Designing an antibody against a bacterial DUF5666 domain

The target is a bacterial DUF5666 domain-containing protein, possibly just one domain of it. Its binding site spans strands and loops, with a short helix at one edge. Everything said here about binding comes from computed structures and outcomes, with nothing measured.

The target sequence is MKRLQGVITFKDIGRGTWEFLSKDGQRYEIVGGDESLYQDGQQVTIRGNILKDAMSAGNIGPIFEVQSIED

The binder is an antibody Fv, which starts as VH: EVQLVESGGGLVKPGGSLKLSCAASGFTFSKYDMSWVRQTPEKRLEWVATIRAYLGRTYYPDSVKGRFTISRDNAKNSLYLQMSSLRSEDTAMYYCAREYSPSSLYKGMEYWGQGTSVTVSS VL: EIVLTQSPALMAASPGEKVTITCSVSLSVSTRYFFWYQQKSETSPKPWIYGASKLASGVPVRFSGSGSGTSYSLTISSMEAEDAATYYCQQSQTYPMTFGGGTKLEIK

Binder residues carry HC for the heavy chain or LC for the light chain, and residues without a prefix are the target's. Numbering runs sequentially along each chain. Each candidate is built on and compared with the template, the best design so far.

Consider HC R52Q with HC R57H. Both arginines form salt bridges with Asp12, and HC Arg52 also contacts Phe10 and the Arg15 backbone. Do the edits raise, lower or preserve predicted binding? They preserve it, and the template stays. Both replacements hydrogen-bond to Asp12, and HC Leu55 settles against Phe10 and Asp12, which may offset the lost charge pairing.

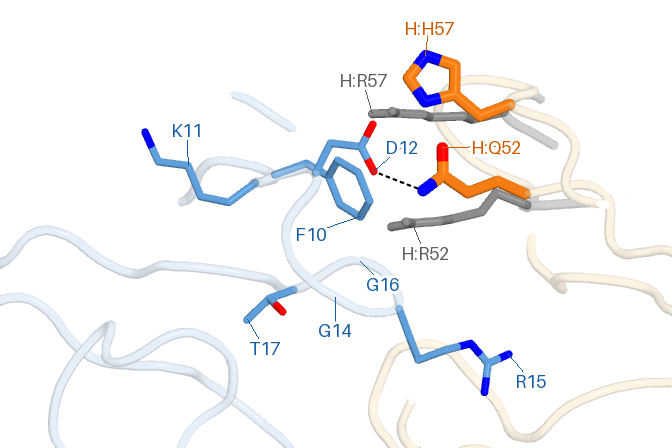
HC R52Q and HC R57H near Phe10, Asp12 and Arg15, with old side chains gray, new ones orange and target residues blue. Each close-up shows one of several predicted models, with close polar atoms joined by dashes; the discussion ignores those that don't recur across predictions.

LC M97L replaces a methionine lying against Arg15. Where does this candidate land relative to the template? Above it in the predictions, so it becomes the template. Leucine keeps the contact, and HC Arg52 gains a hydrogen bond to the Gly14 backbone. A less flexible hydrophobic side chain may seat this target loop better.

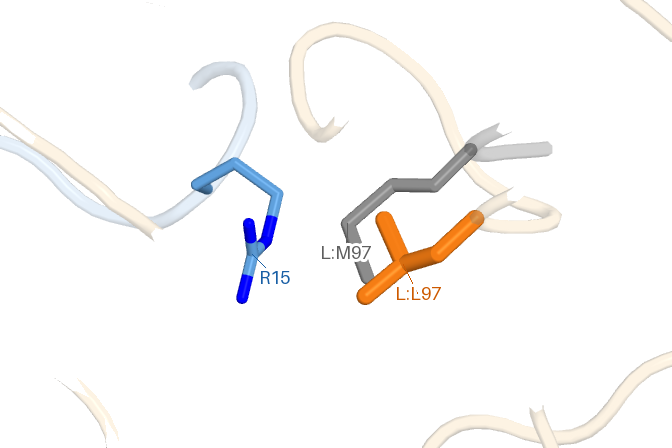
LC M97L beside Arg15.

HC Tyr54 touches Phe10 and hydrogen-bonds to Asp40, while HC Arg57 pairs with Asp12. Would HC Y54D with HC R57A be a step backward? Yes, predicted binding worsens. The aspartate keeps only Phe10, and the alanine has no stable contact. Adding negative charge and removing positive charge probably suits this acidic patch poorly.

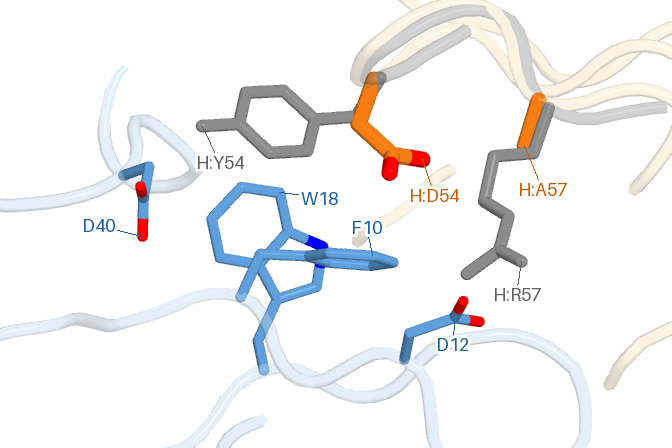
HC Y54D and HC R57A near Phe10, Asp12, Trp18 and Asp40.

Would you expect HC E99Q with HC L105I to help? HC Glu99 forms a salt bridge with Arg15, and HC Leu105 rests on Val31, Leu51, Ala54 and Ile63. No, the pair is predicted to hinder engagement greatly. Glutamine offers Arg15 only a hydrogen bond, and isoleucine, branched nearer the backbone, hardly reaches the hydrophobic patch. Either loss could be responsible.

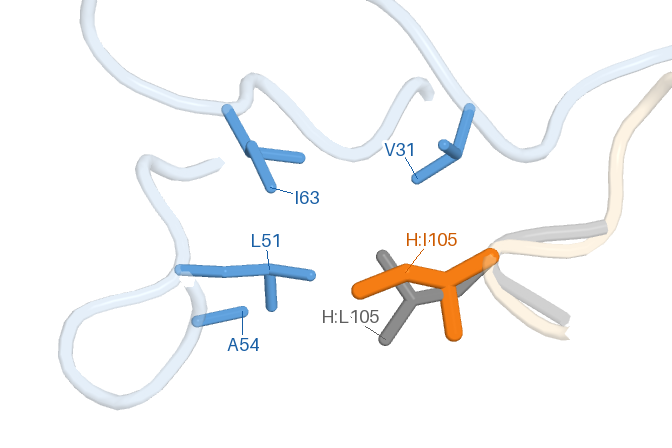
HC L105I near Val31, Leu51, Ala54 and Ile63.

Take HC L105D alone, replacing the same leucine on that hydrophobic patch. Does predicted binding rise, fall or hold? It falls sharply. Aspartate retains only Val31. It probably pays to shed water beside nonpolar groups while covering little of them.

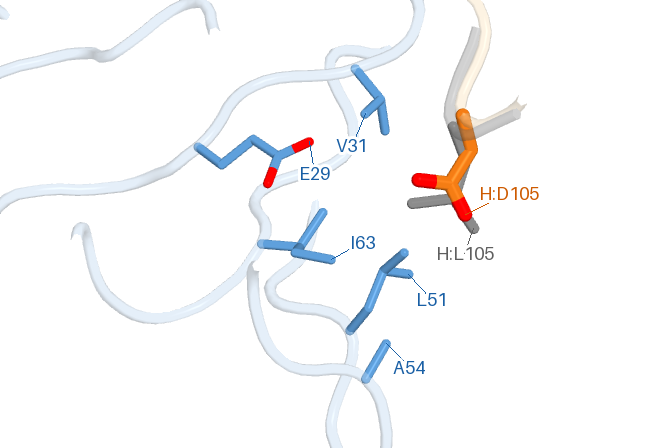
HC L105D near Glu29, Val31, Leu51, Ala54 and Ile63.

HC S103A with HC L105P changes that leucine and a serine that touches Gly32 and Tyr38, with a backbone-to-backbone hydrogen bond to Gly32. Where does this candidate rank? Below the template in the predictions. Alanine keeps the serine's contacts, but proline reaches only Val31, making lost hydrophobic coverage the likelier cause.

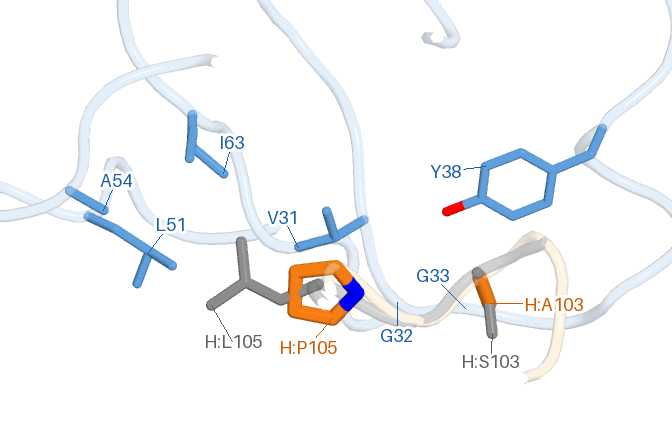
HC S103A and HC L105P near Val31, Gly32, Tyr38, Leu51, Ala54 and Ile63.

HC Pro102 lies against Tyr38 and HC Lys107 against Arg15. Is HC P102Y with HC K107Y a step backward? Yes, computed binding worsens. The tyrosines keep those partners, and contacts appear at Glu35 and Ile63, but HC Arg52 loses Phe10 and Gly14, and HC Tyr54 loses its bond to Asp40. The bulky rings may shift how the antibody sits.

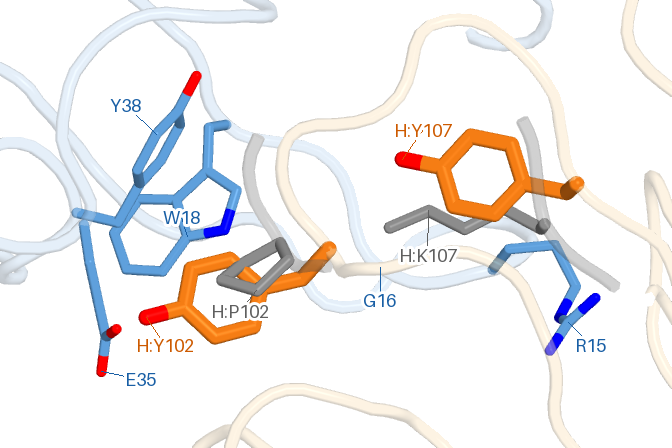
HC P102Y and HC K107Y near Arg15, Glu35 and Tyr38.

Should HC S103D with LC R32N help? The serine sits on Gly32 and Tyr38, while LC Arg32 forms a salt bridge with Glu29 and hydrogen-bonds to the Met55 backbone. No, modelled engagement suffers badly. Asparagine loses both interactions, and aspartate keeps the backbone bond but fits less closely against Gly32. Contacts from HC Tyr54 to Asp40 and HC Lys107 to Arg15 also disappear. The shift toward negative charge plausibly hurts on this acidic surface.

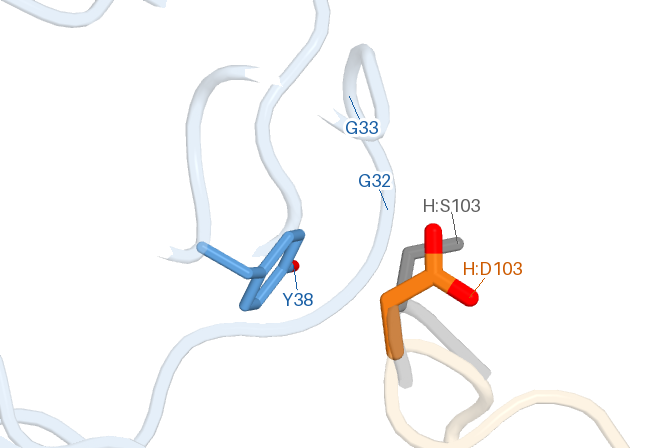
HC S103D near Gly32, Gly33 and Tyr38.

Consider HC S103A, at the Gly32 and Tyr38 contact, with LC L97M, which restores the methionine beside Arg15. Is predicted binding raised, lowered or preserved? It is preserved, and neither edit is kept. Both positions retain their contacts. Since leucine previously outranked methionine, the alanine may be making up a deficit.

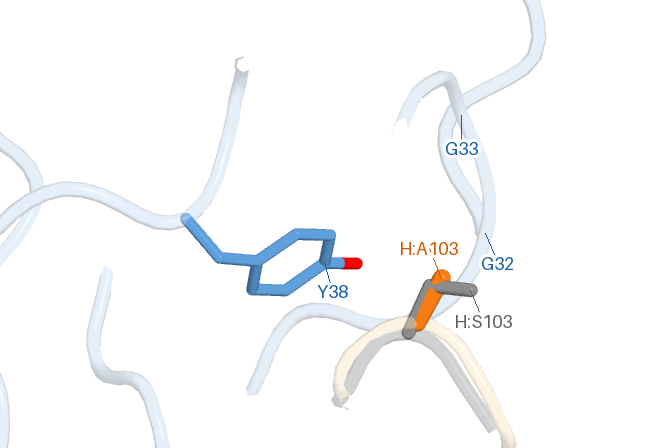
HC S103A near Gly32, Gly33 and Tyr38.

LC Y33R replaces a tyrosine that only grazes Ala57. Where does it land against the template? Far below, by prediction. Arginine merely brushes Arg15 and Ala57, while HC Arg52 loses Gly14, HC Tyr54 its bond to Asp40, and HC Leu105 its contact with Ala54. The tyrosine may support the surrounding loops, or the new charge may repel Arg15.

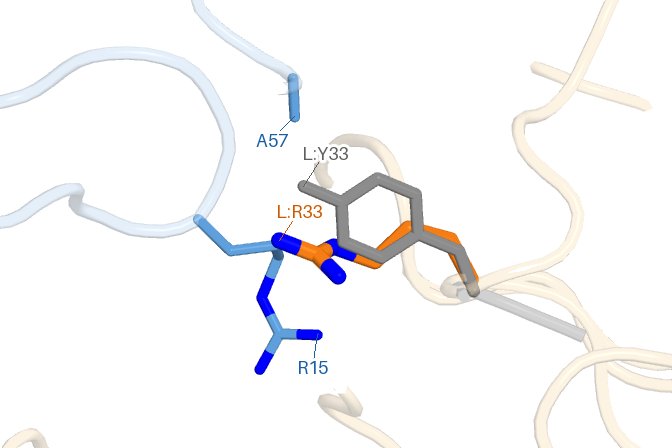
LC Y33R near Arg15 and Ala57.

Would HC Y54Q with HC S103A set the binder back? The tyrosine contacts Phe10 and Asp40, and the serine Gly32 and Tyr38. No, it is a predicted step forward, and both edits enter the template. Glutamine gives up Asp40 but lies against Phe10 and Trp18, alanine keeps the serine's contacts, and HC Lys31 reaches Glu35. Neither edit is isolated, but the Asp40 bond and the serine hydroxyl both appear dispensable.

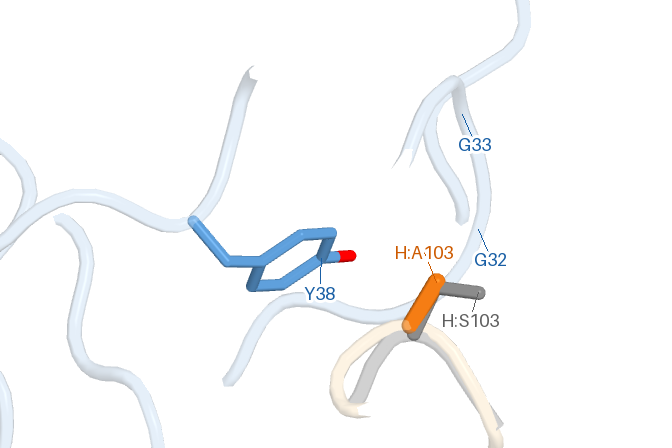
HC S103A beside Gly32, Gly33 and Tyr38.

LC Ser30 has no lasting contact with the target. Would you expect LC S30Y to help? No, predicted engagement seems unaffected, and the template stays. The ring reaches Met55, but this peripheral contact apparently adds little.

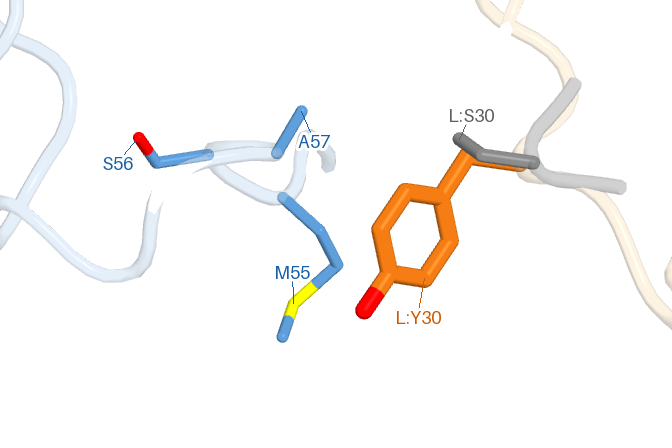
LC S30Y near Met55, Ser56 and Ala57.

Take HC A103V with LC L97Y, enlarging the alanine on Gly32 and Tyr38 and the leucine on Arg15. What happens to predicted binding? It drops steeply. Valine keeps the backbone bond but no longer nestles against Gly32, and tyrosine scarcely meets Arg15. LC Tyr95 also loses its hydrogen bond to Arg15, and HC Pro102 leaves Tyr38. Crowding at either position could explain this.

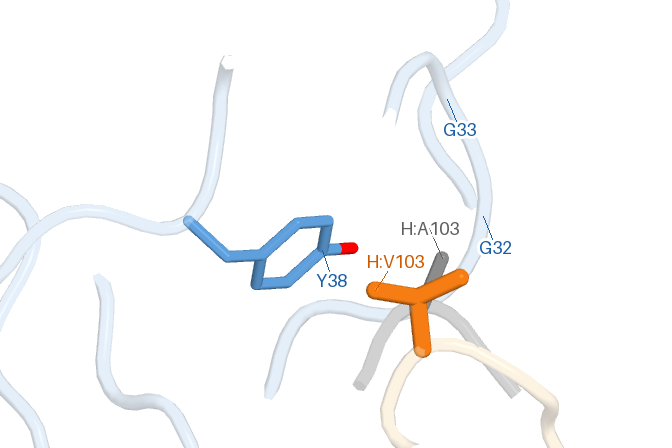
HC A103V near Gly32, Gly33 and Tyr38.

HC K31R with LC S30Y changes a lysine touching Glu35 and the serine that has no steady partner. Where does this candidate land? Above the template in the predictions, and both edits carry forward. Arginine forms a salt bridge with Glu35 and touches Ser36, HC Pro102 also meets Glu35, and the tyrosine lies on Met55. Because LC S30Y alone was neutral, the arginine probably supplies the gain, its broad charged tip suiting the glutamate.

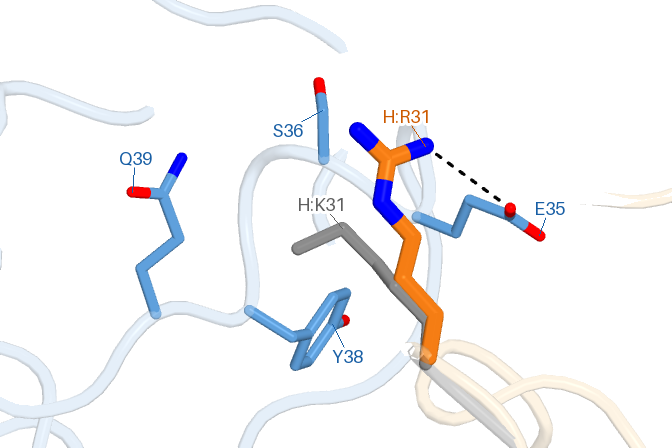
HC K31R near Glu35, Ser36, Tyr38 and Gln39.

HC Ala103 sits on Gly32 and Tyr38, and LC Arg32 bonds with Glu29 and the Met55 backbone. Would HC A103Y with LC R32F be a step backward? Yes, a large one in the model. Tyrosine keeps the backbone bond and Tyr38 but trades its close fit on Gly32 for Glu35, which HC Tyr32 loses. Phenylalanine reaches Ala54 and Ile63 but cannot make the arginine's polar bonds. The new contacts seem a poor exchange.

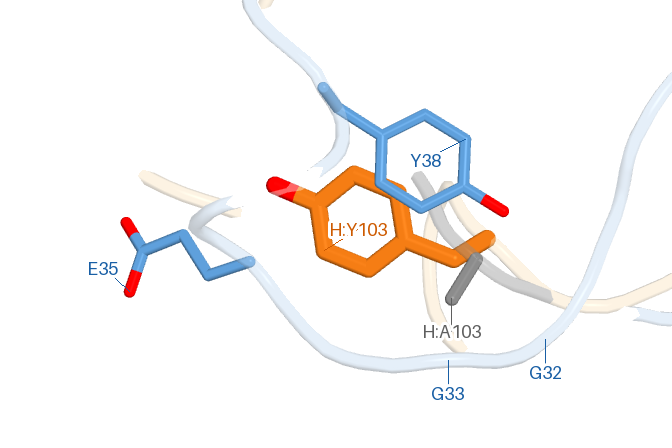
HC A103Y near Gly32, Gly33, Glu35 and Tyr38.

Should HC R31L with LC Y33P improve engagement? The arginine contacts Glu35 and Ser36, and the tyrosine skims Ala57. No, it is expected to hinder it severely. Leucine touches Glu35 without a salt bridge, and proline makes no stable contact. HC Leu105 loses Ala54 and LC Tyr30 loses Met55, again hinting at a supporting role for LC Tyr33, though the lost charge may matter too.

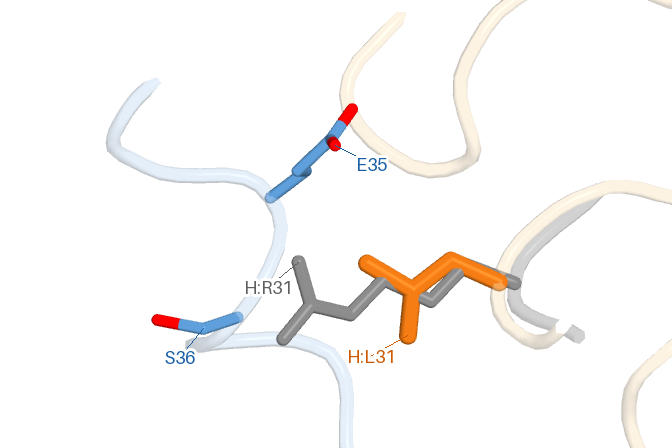
HC R31L near Glu35 and Ser36.

Consider HC L105I with LC Y95I. The leucine now rests on Val31 and Ala54, while the tyrosine lies along Arg15 and hydrogen-bonds to it. Does predicted binding rise, fall or hold? It falls a long way. HC Ile105 keeps only Val31, and LC Ile95, lacking both ring and hydroxyl, hardly touches Arg15. Both losses may contribute.

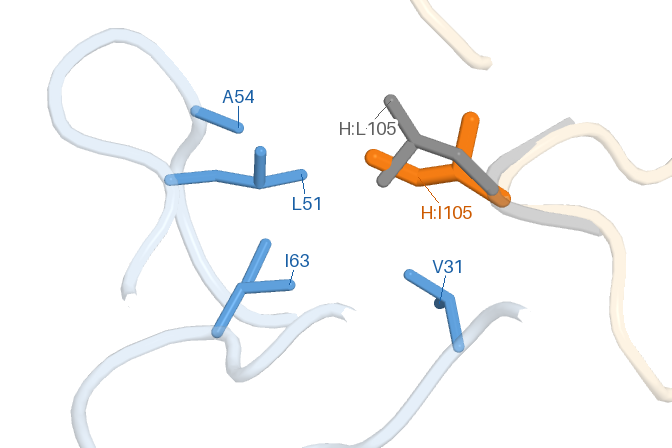
HC L105I near Val31, Leu51, Ala54 and Ile63.

HC K107E reverses the charge of the lysine lying against Arg15. Where does it land relative to the template? Below it in predicted binding. Glutamate touches Arg15 but forms no salt bridge, and the contacts do not explain the decline. Extra negative charge may be unwelcome when HC Glu99 already pairs with Arg15.

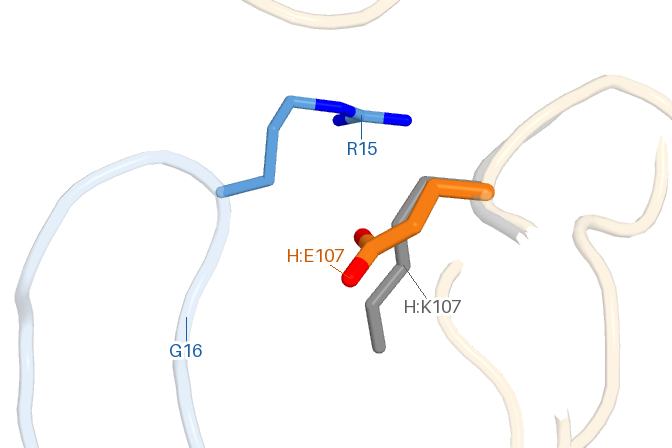
HC K107E near Arg15 and Gly16.

The best design combines HC K31R, HC Y54Q, HC S103A, LC S30Y and LC M97L. It is predicted to bind far better than the start, with a confidently modelled interface.

Its sequence is VH: EVQLVESGGGLVKPGGSLKLSCAASGFTFSRYDMSWVRQTPEKRLEWVATIRAQLGRTYYPDSVKGRFTISRDNAKNSLYLQMSSLRSEDTAMYYCAREYSPASLYKGMEYWGQGTSVTVSS VL: EIVLTQSPALMAASPGEKVTITCSVSLSVYTRYFFWYQQKSETSPKPWIYGASKLASGVPVRFSGSGSGTSYSLTISSMEAEDAATYYCQQSQTYPLTFGGGTKLEIK

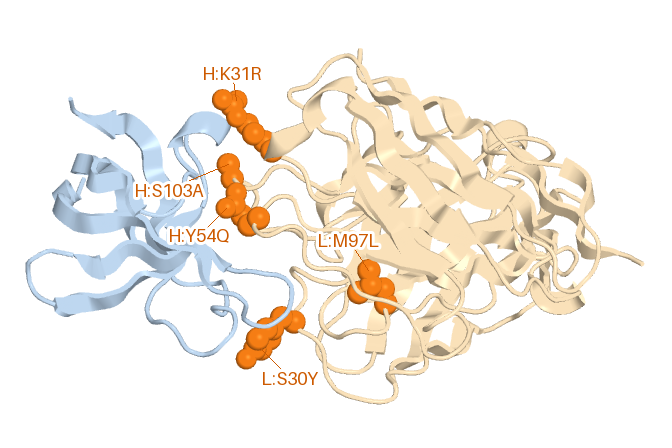
The final complex, with the target pale blue, the binder pale orange and side chains that differ from the start shown as orange spheres.

The predictions favor surrounding Arg15 with HC Glu99 for charge pairing, LC Tyr95 for its ring and hydroxyl, and LC Leu97 and HC Lys107 for side-chain contact. They favor arginines at HC 31 for Glu35 and LC 32 for Glu29. Asp12 appears content with either arginines or hydrogen-bonding substitutes at HC 52 and HC 57. The patch around Val31 and Ala54 prefers leucine at HC 105, Gly32 and Tyr38 suit a small residue such as alanine at HC 103, and glutamine at HC 54 fits against Phe10 and Trp18. LC Tyr33 is worth keeping despite its scant direct contact.

The predictions disfavor new acidic side chains, bulk at HC 103 or LC 97, and aspartate, proline or isoleucine at HC 105. Many of these preferences rest on paired edits, so they are firmest where a single edit was tested: LC 97 for leucine over methionine, LC 33 for tyrosine over arginine, and HC 105 and HC 107 for avoiding negative charge.